The surface covered by this nanobody (VHH) lies on fungal cytochrome c oxidase subunit 12, a mitochondrial protein. It is mostly helical, with a short stretch of loop, and mixes charged side chains with aromatic and aliphatic ones. All structures and effects described here come from computation, not from experimental measurement.

Target sequence: MADQENSPLHTVGFDARFPQQNQTKHCWQSYVDYHKCVNMKGEDFAPCKVFWKTYNALCPLDWIEKWDDQREKGIFAGDINSD

Starting nanobody: EVQLQASGGGLVQAGGSLRLSCAASRSIEFLYRLGWYRQAPGKQRELVASIRSNGRTEYPDSVKGRFAISRDNAENTVYLQMNSLKPEDTAVYYCNTLTMTFREFWGQGTQVTVSS

The two are predicted to dock like this:
């Protein structure tokens, strides 16, 4: 049964075989990991691509847009500057 | 770093069409935003089209409905389709990109001249 945590992701792309809470956590973690990876290693470092592919497959588009906008404005909450 | 090569400019009569191409030295799939700008002599460079990684596009009112930006990730190329061209569209056209870390890179310009 789908996890009922208050996450915007559980209302978009719901799939009973994959609980929404796990998809939400995986989406968020992959988004943060991608941007942390490119900030640390550079945007042309190919191994970061795995995180990009993961979050683009799992995250709703409007969440990605929101987070991208927050990063551009310098108000993104995730820890992407890990030094 | 991203190297960009713009091409496709030329001379065209008013009401005509041109398609500009901008080839990138690496995958454009992972770039945050790609755009086309233009600069006429004595004027400031201005945005004419942009496309985000999510496919969202933006256009100023001066070209909306006439210009269309698109991309081909397999060819690492961004296009600007310019229809219903006017003499005031005469300018040097530049492509640029903003990376996921918000670094900006510019291509060399291509001249577009629209005769009346």
């Amino acid at each position: 049964m789908a996890d009922q945590e208050n996450s915007p992701l559980h209302t978009v792309g719901f799939d009973a075989r994959f609980p929404q809470q796990n998809q939400t956590k995986h989406c968020w973690q992959s988004y943060v990991d991608y941007h942390k990876c490119v900030n640390m290693k550079g945007e042309d470092f190919a191994p970061c691509k795995v995180f990009w592919k993961t979050y683009n497959a799992l995250c709703p588009l409007d969440w990605i847009e929101k987070w991208d906008d927050q990063r551009e404005k310098g108000i993104f909450a995730g820890d992407i500057n890990s030094d | 770093e991203v190297q960009l090569q713009a091409s496709g400019g030329g001379l065209v009569q008013a009401g005509g069409s041109l398609r500009l191409s901008c080839a990138a030295s690496r995958s454009i799939e992972f770039l945050y935003r790609l755009g086309w700008y233009r600069q006429a002599p004595g004027k400031q460079r201005e945005l004419v089209a942009s496309i985000r990684s999510n496919g969202r596009t933006e256009y100023p009112d001066s070209v909306k409905g006439r210009f269309a930006i698109s991309r081909d990730n397999a060819e690492n190329t961004v296009y600007l389709q310019m229809n219903s061209l006017k003499p005031e569209d005469t300018a040097v056209y530049y492509c640029n990109t903003l990376t996921m870390t918000f670094r900006e890179f510019w291509g060399q310009g291509t001249q577009v001249t629209v005769s009346s």

Numbering is sequential along each chain and follows no antibody scheme. At the outset, the binder's CDR1 reaches target D44, K49, W52, D68 and E72, and its CDR2 meets target E65. CDR3 touches target Y34, H35, E43, R71 and E72. Every change is made in the binder, and each variant is built on and compared with the current lead, initially the starting nanobody.

The first change is Y32→F in CDR1, where the tyrosine rests against target D68 and hydrogen-bonds to target E72. Computed binding is essentially unchanged, and the starting design stays. Phenylalanine keeps the D68 contact and gives up the hydrogen bond, which suggests that the hydroxyl contributes little on balance.

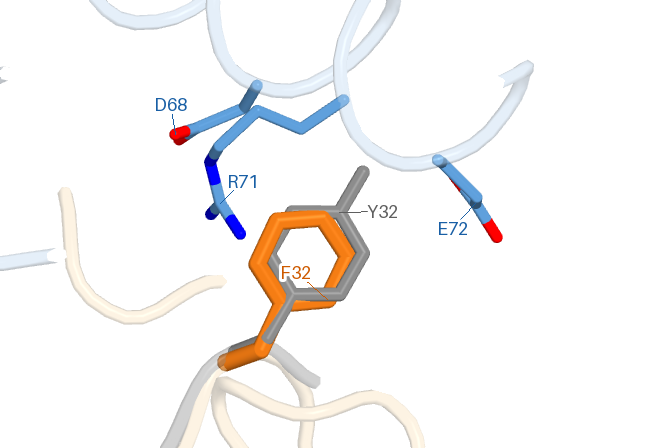
Y32→F beside target D68, R71 and E72, with the old side chain in gray, the new one in orange and target residues in blue. Each close-up shows one of several predicted models, with close polar atoms joined by dashes; the text goes by what most predictions agree on, which may be fewer bonds.

Y32→N/R33→I/S53→K replaces the same tyrosine, the neighboring arginine that forms a salt bridge with target E72, and a CDR2 serine with no regular partner. The variant underperforms badly in silico and is dropped. No reliable binding arrangement emerges, so there are no new contacts to read. Losing the E72 salt bridge is a plausible cause, but the three changes cannot be separated.

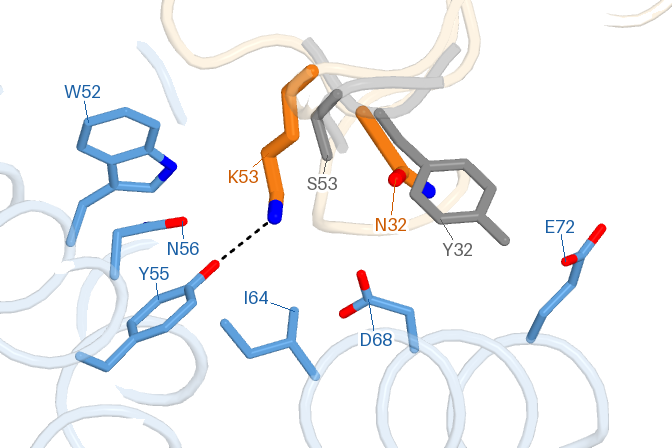
Y32→N and S53→K, shown with target W52, Y55, N56, I64, D68 and E72.

Y32→L puts an aliphatic side chain in place of the ring that touches target D68 and bonds to E72. The change is computed to be favorable, and this variant becomes the current lead. Leucine retains the D68 contact, while binder R52 and R56 in CDR2 now both lie against target E65. The smaller side chain may let the neighboring loop settle closer to the helix.

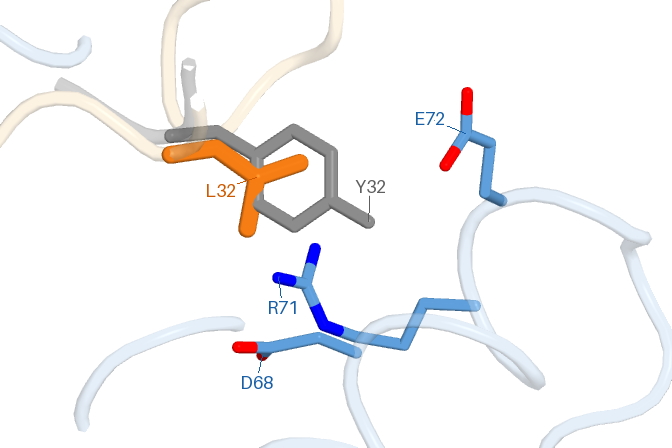
Y32→L with target D68, R71 and E72.

In F30→Y/T57→L, the CDR1 phenylalanine sits against target K49 and W52, and the CDR2 threonine has no lasting contact with the target. Computed binding holds level, so neither change is kept. Tyrosine touches the same two residues, and leucine finds no partner. The added hydroxyl appears to be tolerated without offering anything new.

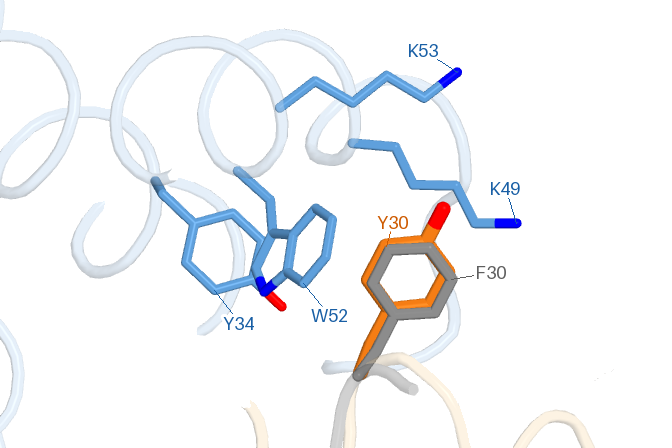
F30→Y among target Y34, K49, W52 and K53.

E29→I/F30→Y pairs that ring substitution, at the K49 and W52 contact, with replacement of a glutamate that also leans on target W52. This variant outperforms the current lead in silico, and both changes are carried forward. The contact partners stay the same. Isoleucine plausibly suits the nonpolar face of a tryptophan better than a carboxylate, which is costly to strip of water. The neutral result for the previous pair points toward position 29, though E29→I is not tested alone.

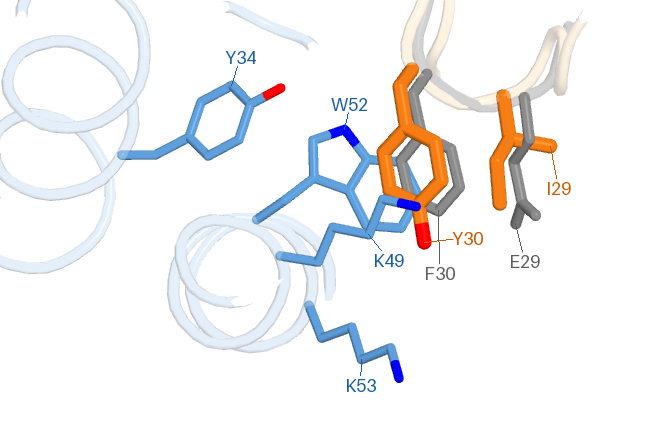
E29→I and F30→Y near target Y34, K49, W52 and K53.

L32→F returns a ring to the position where leucine touches target D68. The effect is computed to be neutral, and leucine stays. Phenylalanine reaches both D68 and E72, while binder R52 trades its close contact with target E65 for a salt bridge to E72. These shifts may offset one another. Since phenylalanine earlier matched tyrosine and now matches leucine, side-chain size alone does not explain this position.

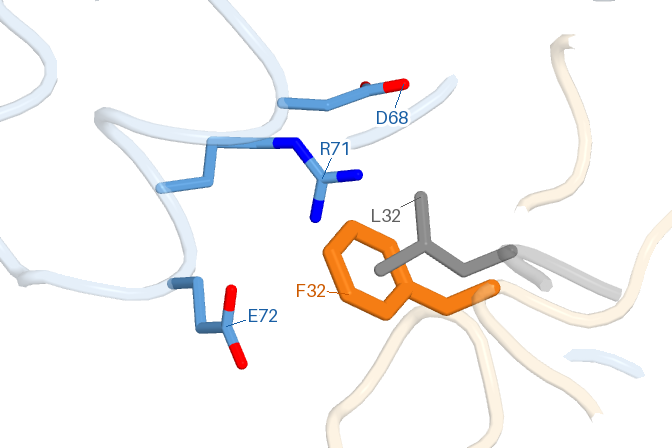
L32→F next to target D68, R71 and E72.

R52→N/N54→M/T99→H spans two loops. In the current lead, binder R52 lies along target E65 and forms a salt bridge with D69, N54 touches target L61, and T99 in CDR3 nestles against target E43 and hydrogen-bonds to it. Computed binding goes down sharply, and the variant is set aside. It yields no trustworthy model of the complex. Disturbing polar contacts at two separate acidic sites may be too much, although no single change can be blamed.

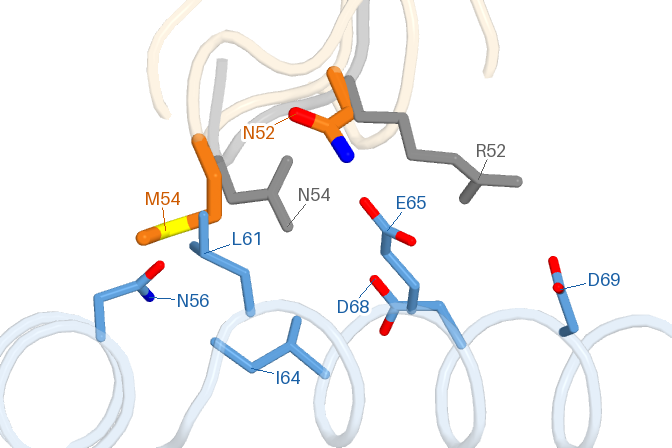
R52→N and N54→M laid onto the earlier design's pose, with target L61, I64, E65, D68 and D69.

The next variant is I29→F/F102→Q. The isoleucine contacts target W52, and the CDR3 phenylalanine lies across target R71 and E72. The pair is computed to be strongly unfavorable and is not kept. The binder's placement on the target becomes uncertain. Glutamine lacks the flat surface that covered those two long side chains, and a ring at 29 could crowd W52, so either change may be responsible.

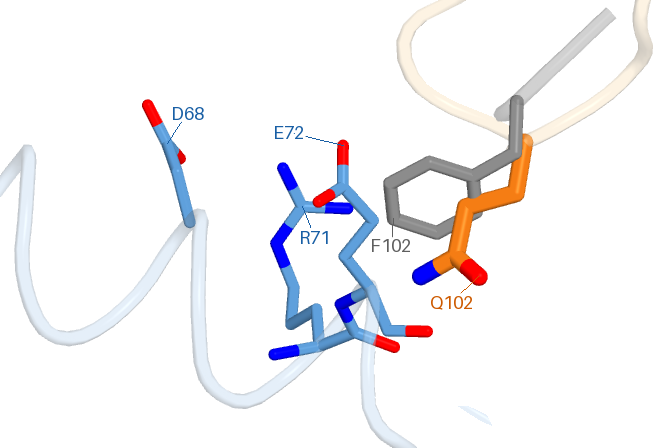
F102→Q with target D68, R71 and E72.

L98→K changes a CDR3 leucine that only grazes target E72. Computed binding goes up, and the lysine joins the current lead. It forms a salt bridge with E72, which is also the partner of binder R33. As the only change in this variant, it earns the credit. The likely reason is that a long, positively charged side chain turns a marginal nonpolar contact into a charge pair.

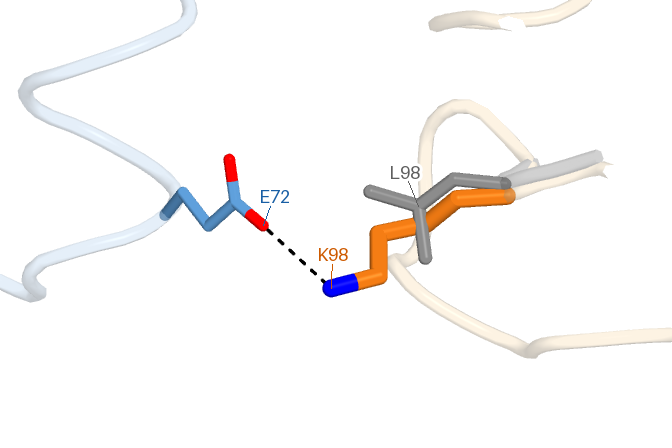
L98→K and target E72.

S53→N/T57→L alters two CDR2 residues: a serine in faint contact with target D68 and a threonine with no consistent partner. The variant underperforms in silico, leaving the current lead in place. Asparagine merely brushes target N56, and leucine makes no stable contact. The loss of so slight a touch on D68 does not clearly account for the decline.

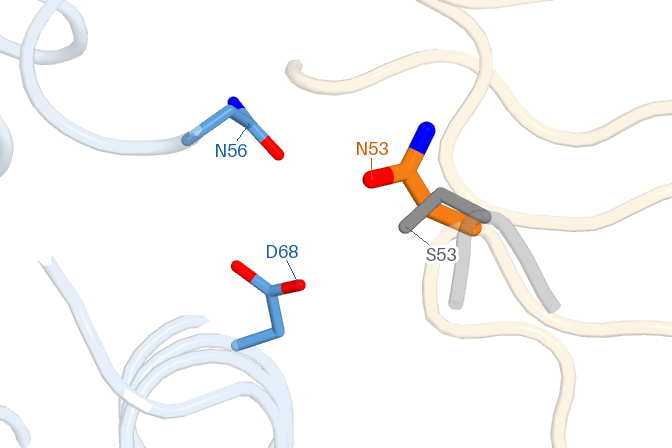
S53→N near target N56 and D68.

L31→M/S53→N/N54→T combines the same change to the serine near target D68 with two others. L31 in CDR1 has no persistent target contact, and N54 touches target L61. The combination is computed to be favorable, and all three changes enter the current lead. N53 now hydrogen-bonds to D68. T54 contacts target L61, I64 and E65 and hydrogen-bonds to E65, while binder R52 loses a salt bridge with that glutamate. M31 still has no partner.

Threonine offers both a methyl group and a hydroxyl, which seems apt where aliphatic residues adjoin an acid. Asparagine at 53 behaves differently here than in the preceding variant, so its value probably depends on its neighbors. The gain belongs to the set as a whole.

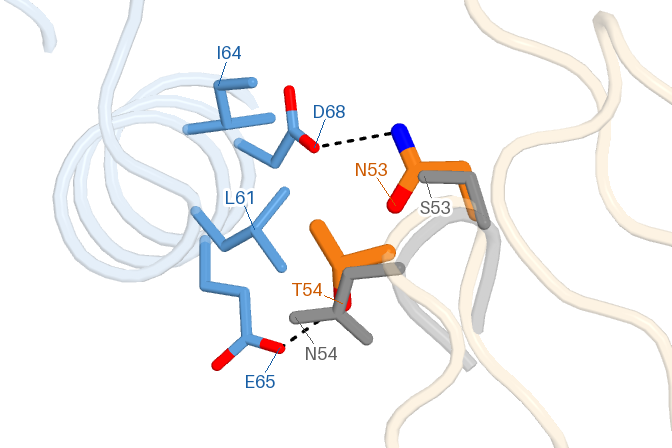
S53→N and N54→T with target L61, I64, E65 and D68.

T57→L now comes on its own, at a threonine that still has no regular contact with the target. Computed binding stays about the same, and threonine is retained. Leucine does not engage the target either. This position appears to lie outside the interface, so the leucine by itself is an unlikely explanation for the decline with S53→N/T57→L.

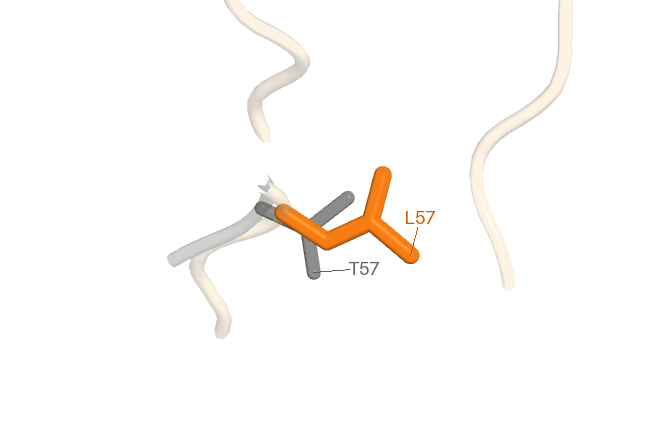
T57→L, with no target residue close enough to be drawn.

In L32→D/R33→Y/M100→I, the leucine rests on target D68 and the arginine pairs with target E72. The CDR3 methionine touches target H35 and makes a backbone hydrogen bond to target R71. This variant underperforms by a wide margin in silico and is discarded. D32 puts a negative charge close to D68 and E72, Y33 has no steady partner, and binder N53 loses its bond to D68. I100 preserves the methionine's contacts and adds target V38. Charge repulsion and the missing salt bridge therefore look the likelier causes.

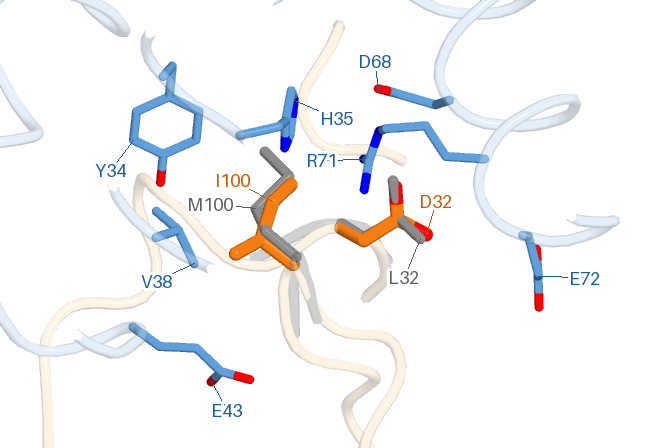
L32→D and M100→I, shown with target H35, V38, D68, R71 and E72.

R33→P/F102→Y changes the arginine paired with target E72 and the ring lying over target R71 and E72. Computed binding drops steeply, and the current lead stands. Proline makes no lasting contact, whereas tyrosine keeps both ring contacts and adds a hydrogen bond to the backbone of target D68. Suspicion falls mainly on position 33, where the salt bridge disappears and proline may also distort the backbone.

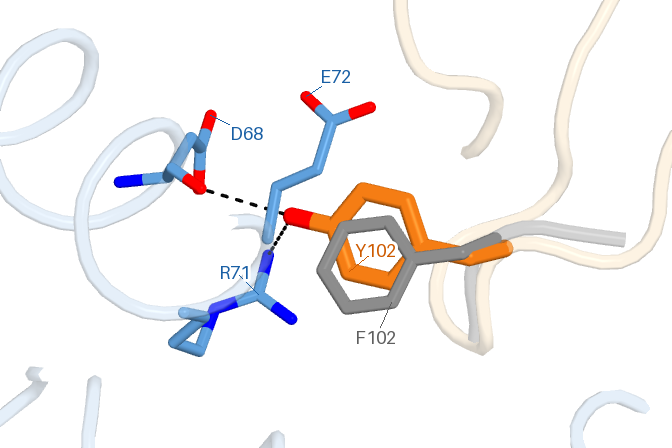
F102→Y against target D68, R71 and E72.

Y30→M exchanges the ring against target K49 and W52 for a flexible, sulfur-containing chain. The variant performs on a par with the current lead in silico, and tyrosine remains. Methionine touches the same two residues. With phenylalanine, tyrosine and methionine all accommodated, this site seems to accept a sizable, largely nonpolar side chain whether or not it is aromatic.

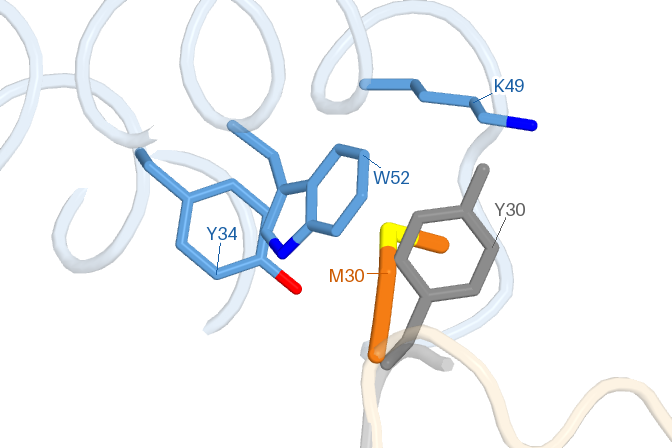
Y30→M beside target Y34, K49 and W52.

R26→H/N53→I/F102→P involves all three CDRs. R26 forms a salt bridge with target D44, N53 hydrogen-bonds to target D68, and F102 covers target R71 and E72. The set is computed to be highly unfavorable and is not adopted. Histidine makes a hydrogen bond to D44 in place of the salt bridge, isoleucine only skims target W52 and D68, and proline loses steady contact altogether. Binder L32 gains a contact with E72, evidently too little to compensate. Three interactions are weakened or lost together, and their shares are unknown.

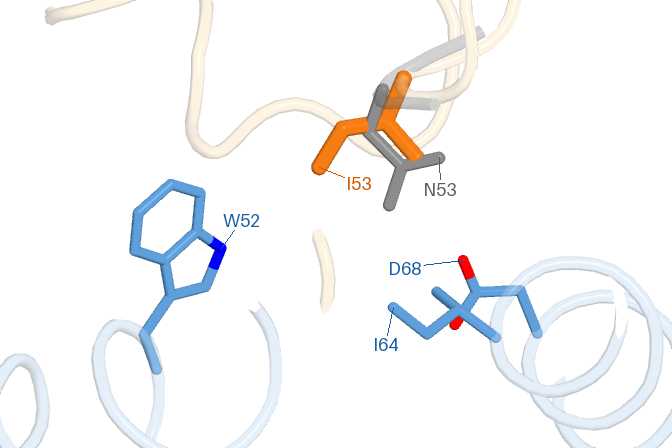
N53→I near target W52, I64 and D68.

T101→R changes a CDR3 threonine that sits against target E43 and hydrogen-bonds to it through both side chain and backbone. Computed binding shows no clear shift, so threonine stays. Arginine keeps the backbone bond and touches target V38 and E43, and binder M100 gains a backbone bond to E43. However, the side-chain hydrogen bond is lost and arginine forms no salt bridge, so gains and losses may cancel.

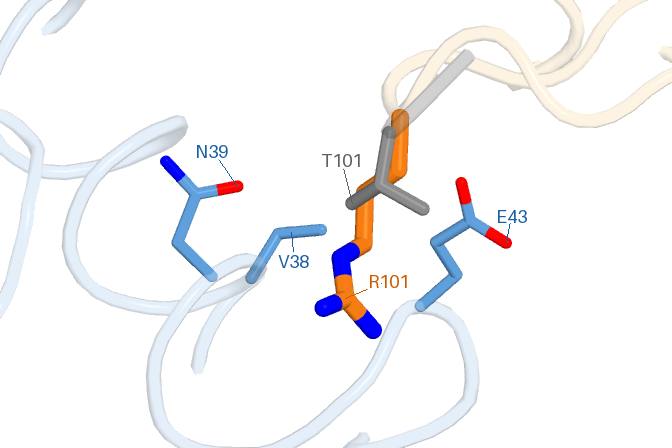
T101→R with target V38, N39 and E43.

The best design overall is the lead established by L31→M/S53→N/N54→T. Relative to the start it carries E29→I/F30→Y/L31→M/Y32→L/S53→N/N54→T/L98→K. It far outperforms the starting nanobody in silico, and its interface is predicted with confidence.

Final nanobody: EVQLQASGGGLVQAGGSLRLSCAASRSIIYMLRLGWYRQAPGKQRELVASIRNTGRTEYPDSVKGRFAISRDNAENTVYLQMNSLKPEDTAVYYCNTKTMTFREFWGQGTQVTVSS

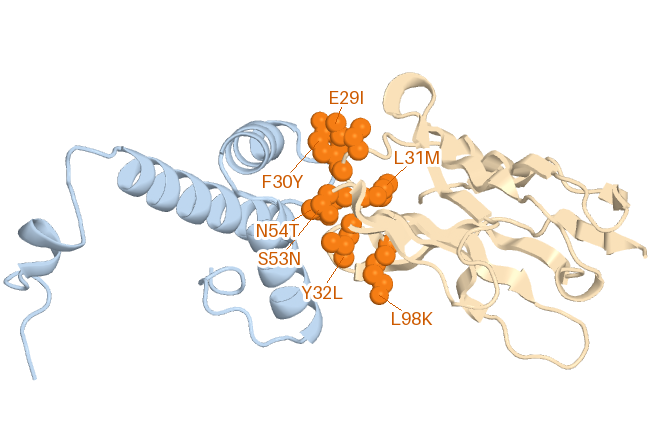
The whole final complex, with the target in pale blue, the binder in pale orange and side chains that differ from the start as orange spheres.

For this target, the predictions favor positive charges and hydrogen-bond donors placed to meet its acidic residues. Binder R33 and K98 pair with target E72, R52 with D69, R56 with E65, R26 with D44 and R103 with E43. Of these, only K98 has a benefit shown by a single change. Shorter polar side chains complete the network, with N53 at target D68, T54 at E65 beside L61 and I64, and T99 and T101 at E43. An extra positive charge is not automatically useful, as arginine at 101 shows.

The modelled interface also favors nonpolar surface at a few sites. These are isoleucine at binder 29 and a sizable side chain at 30 against target W52, leucine or phenylalanine at 32 against D68, methionine at 100 against H35, and an aromatic ring at 102 across R71 and E72. Position 57 appears to offer little. The predictions argue against placing an acid at 32, removing R33 or giving up the ring at 102. Every variant that does one of these fares far worse in silico, though always alongside other changes.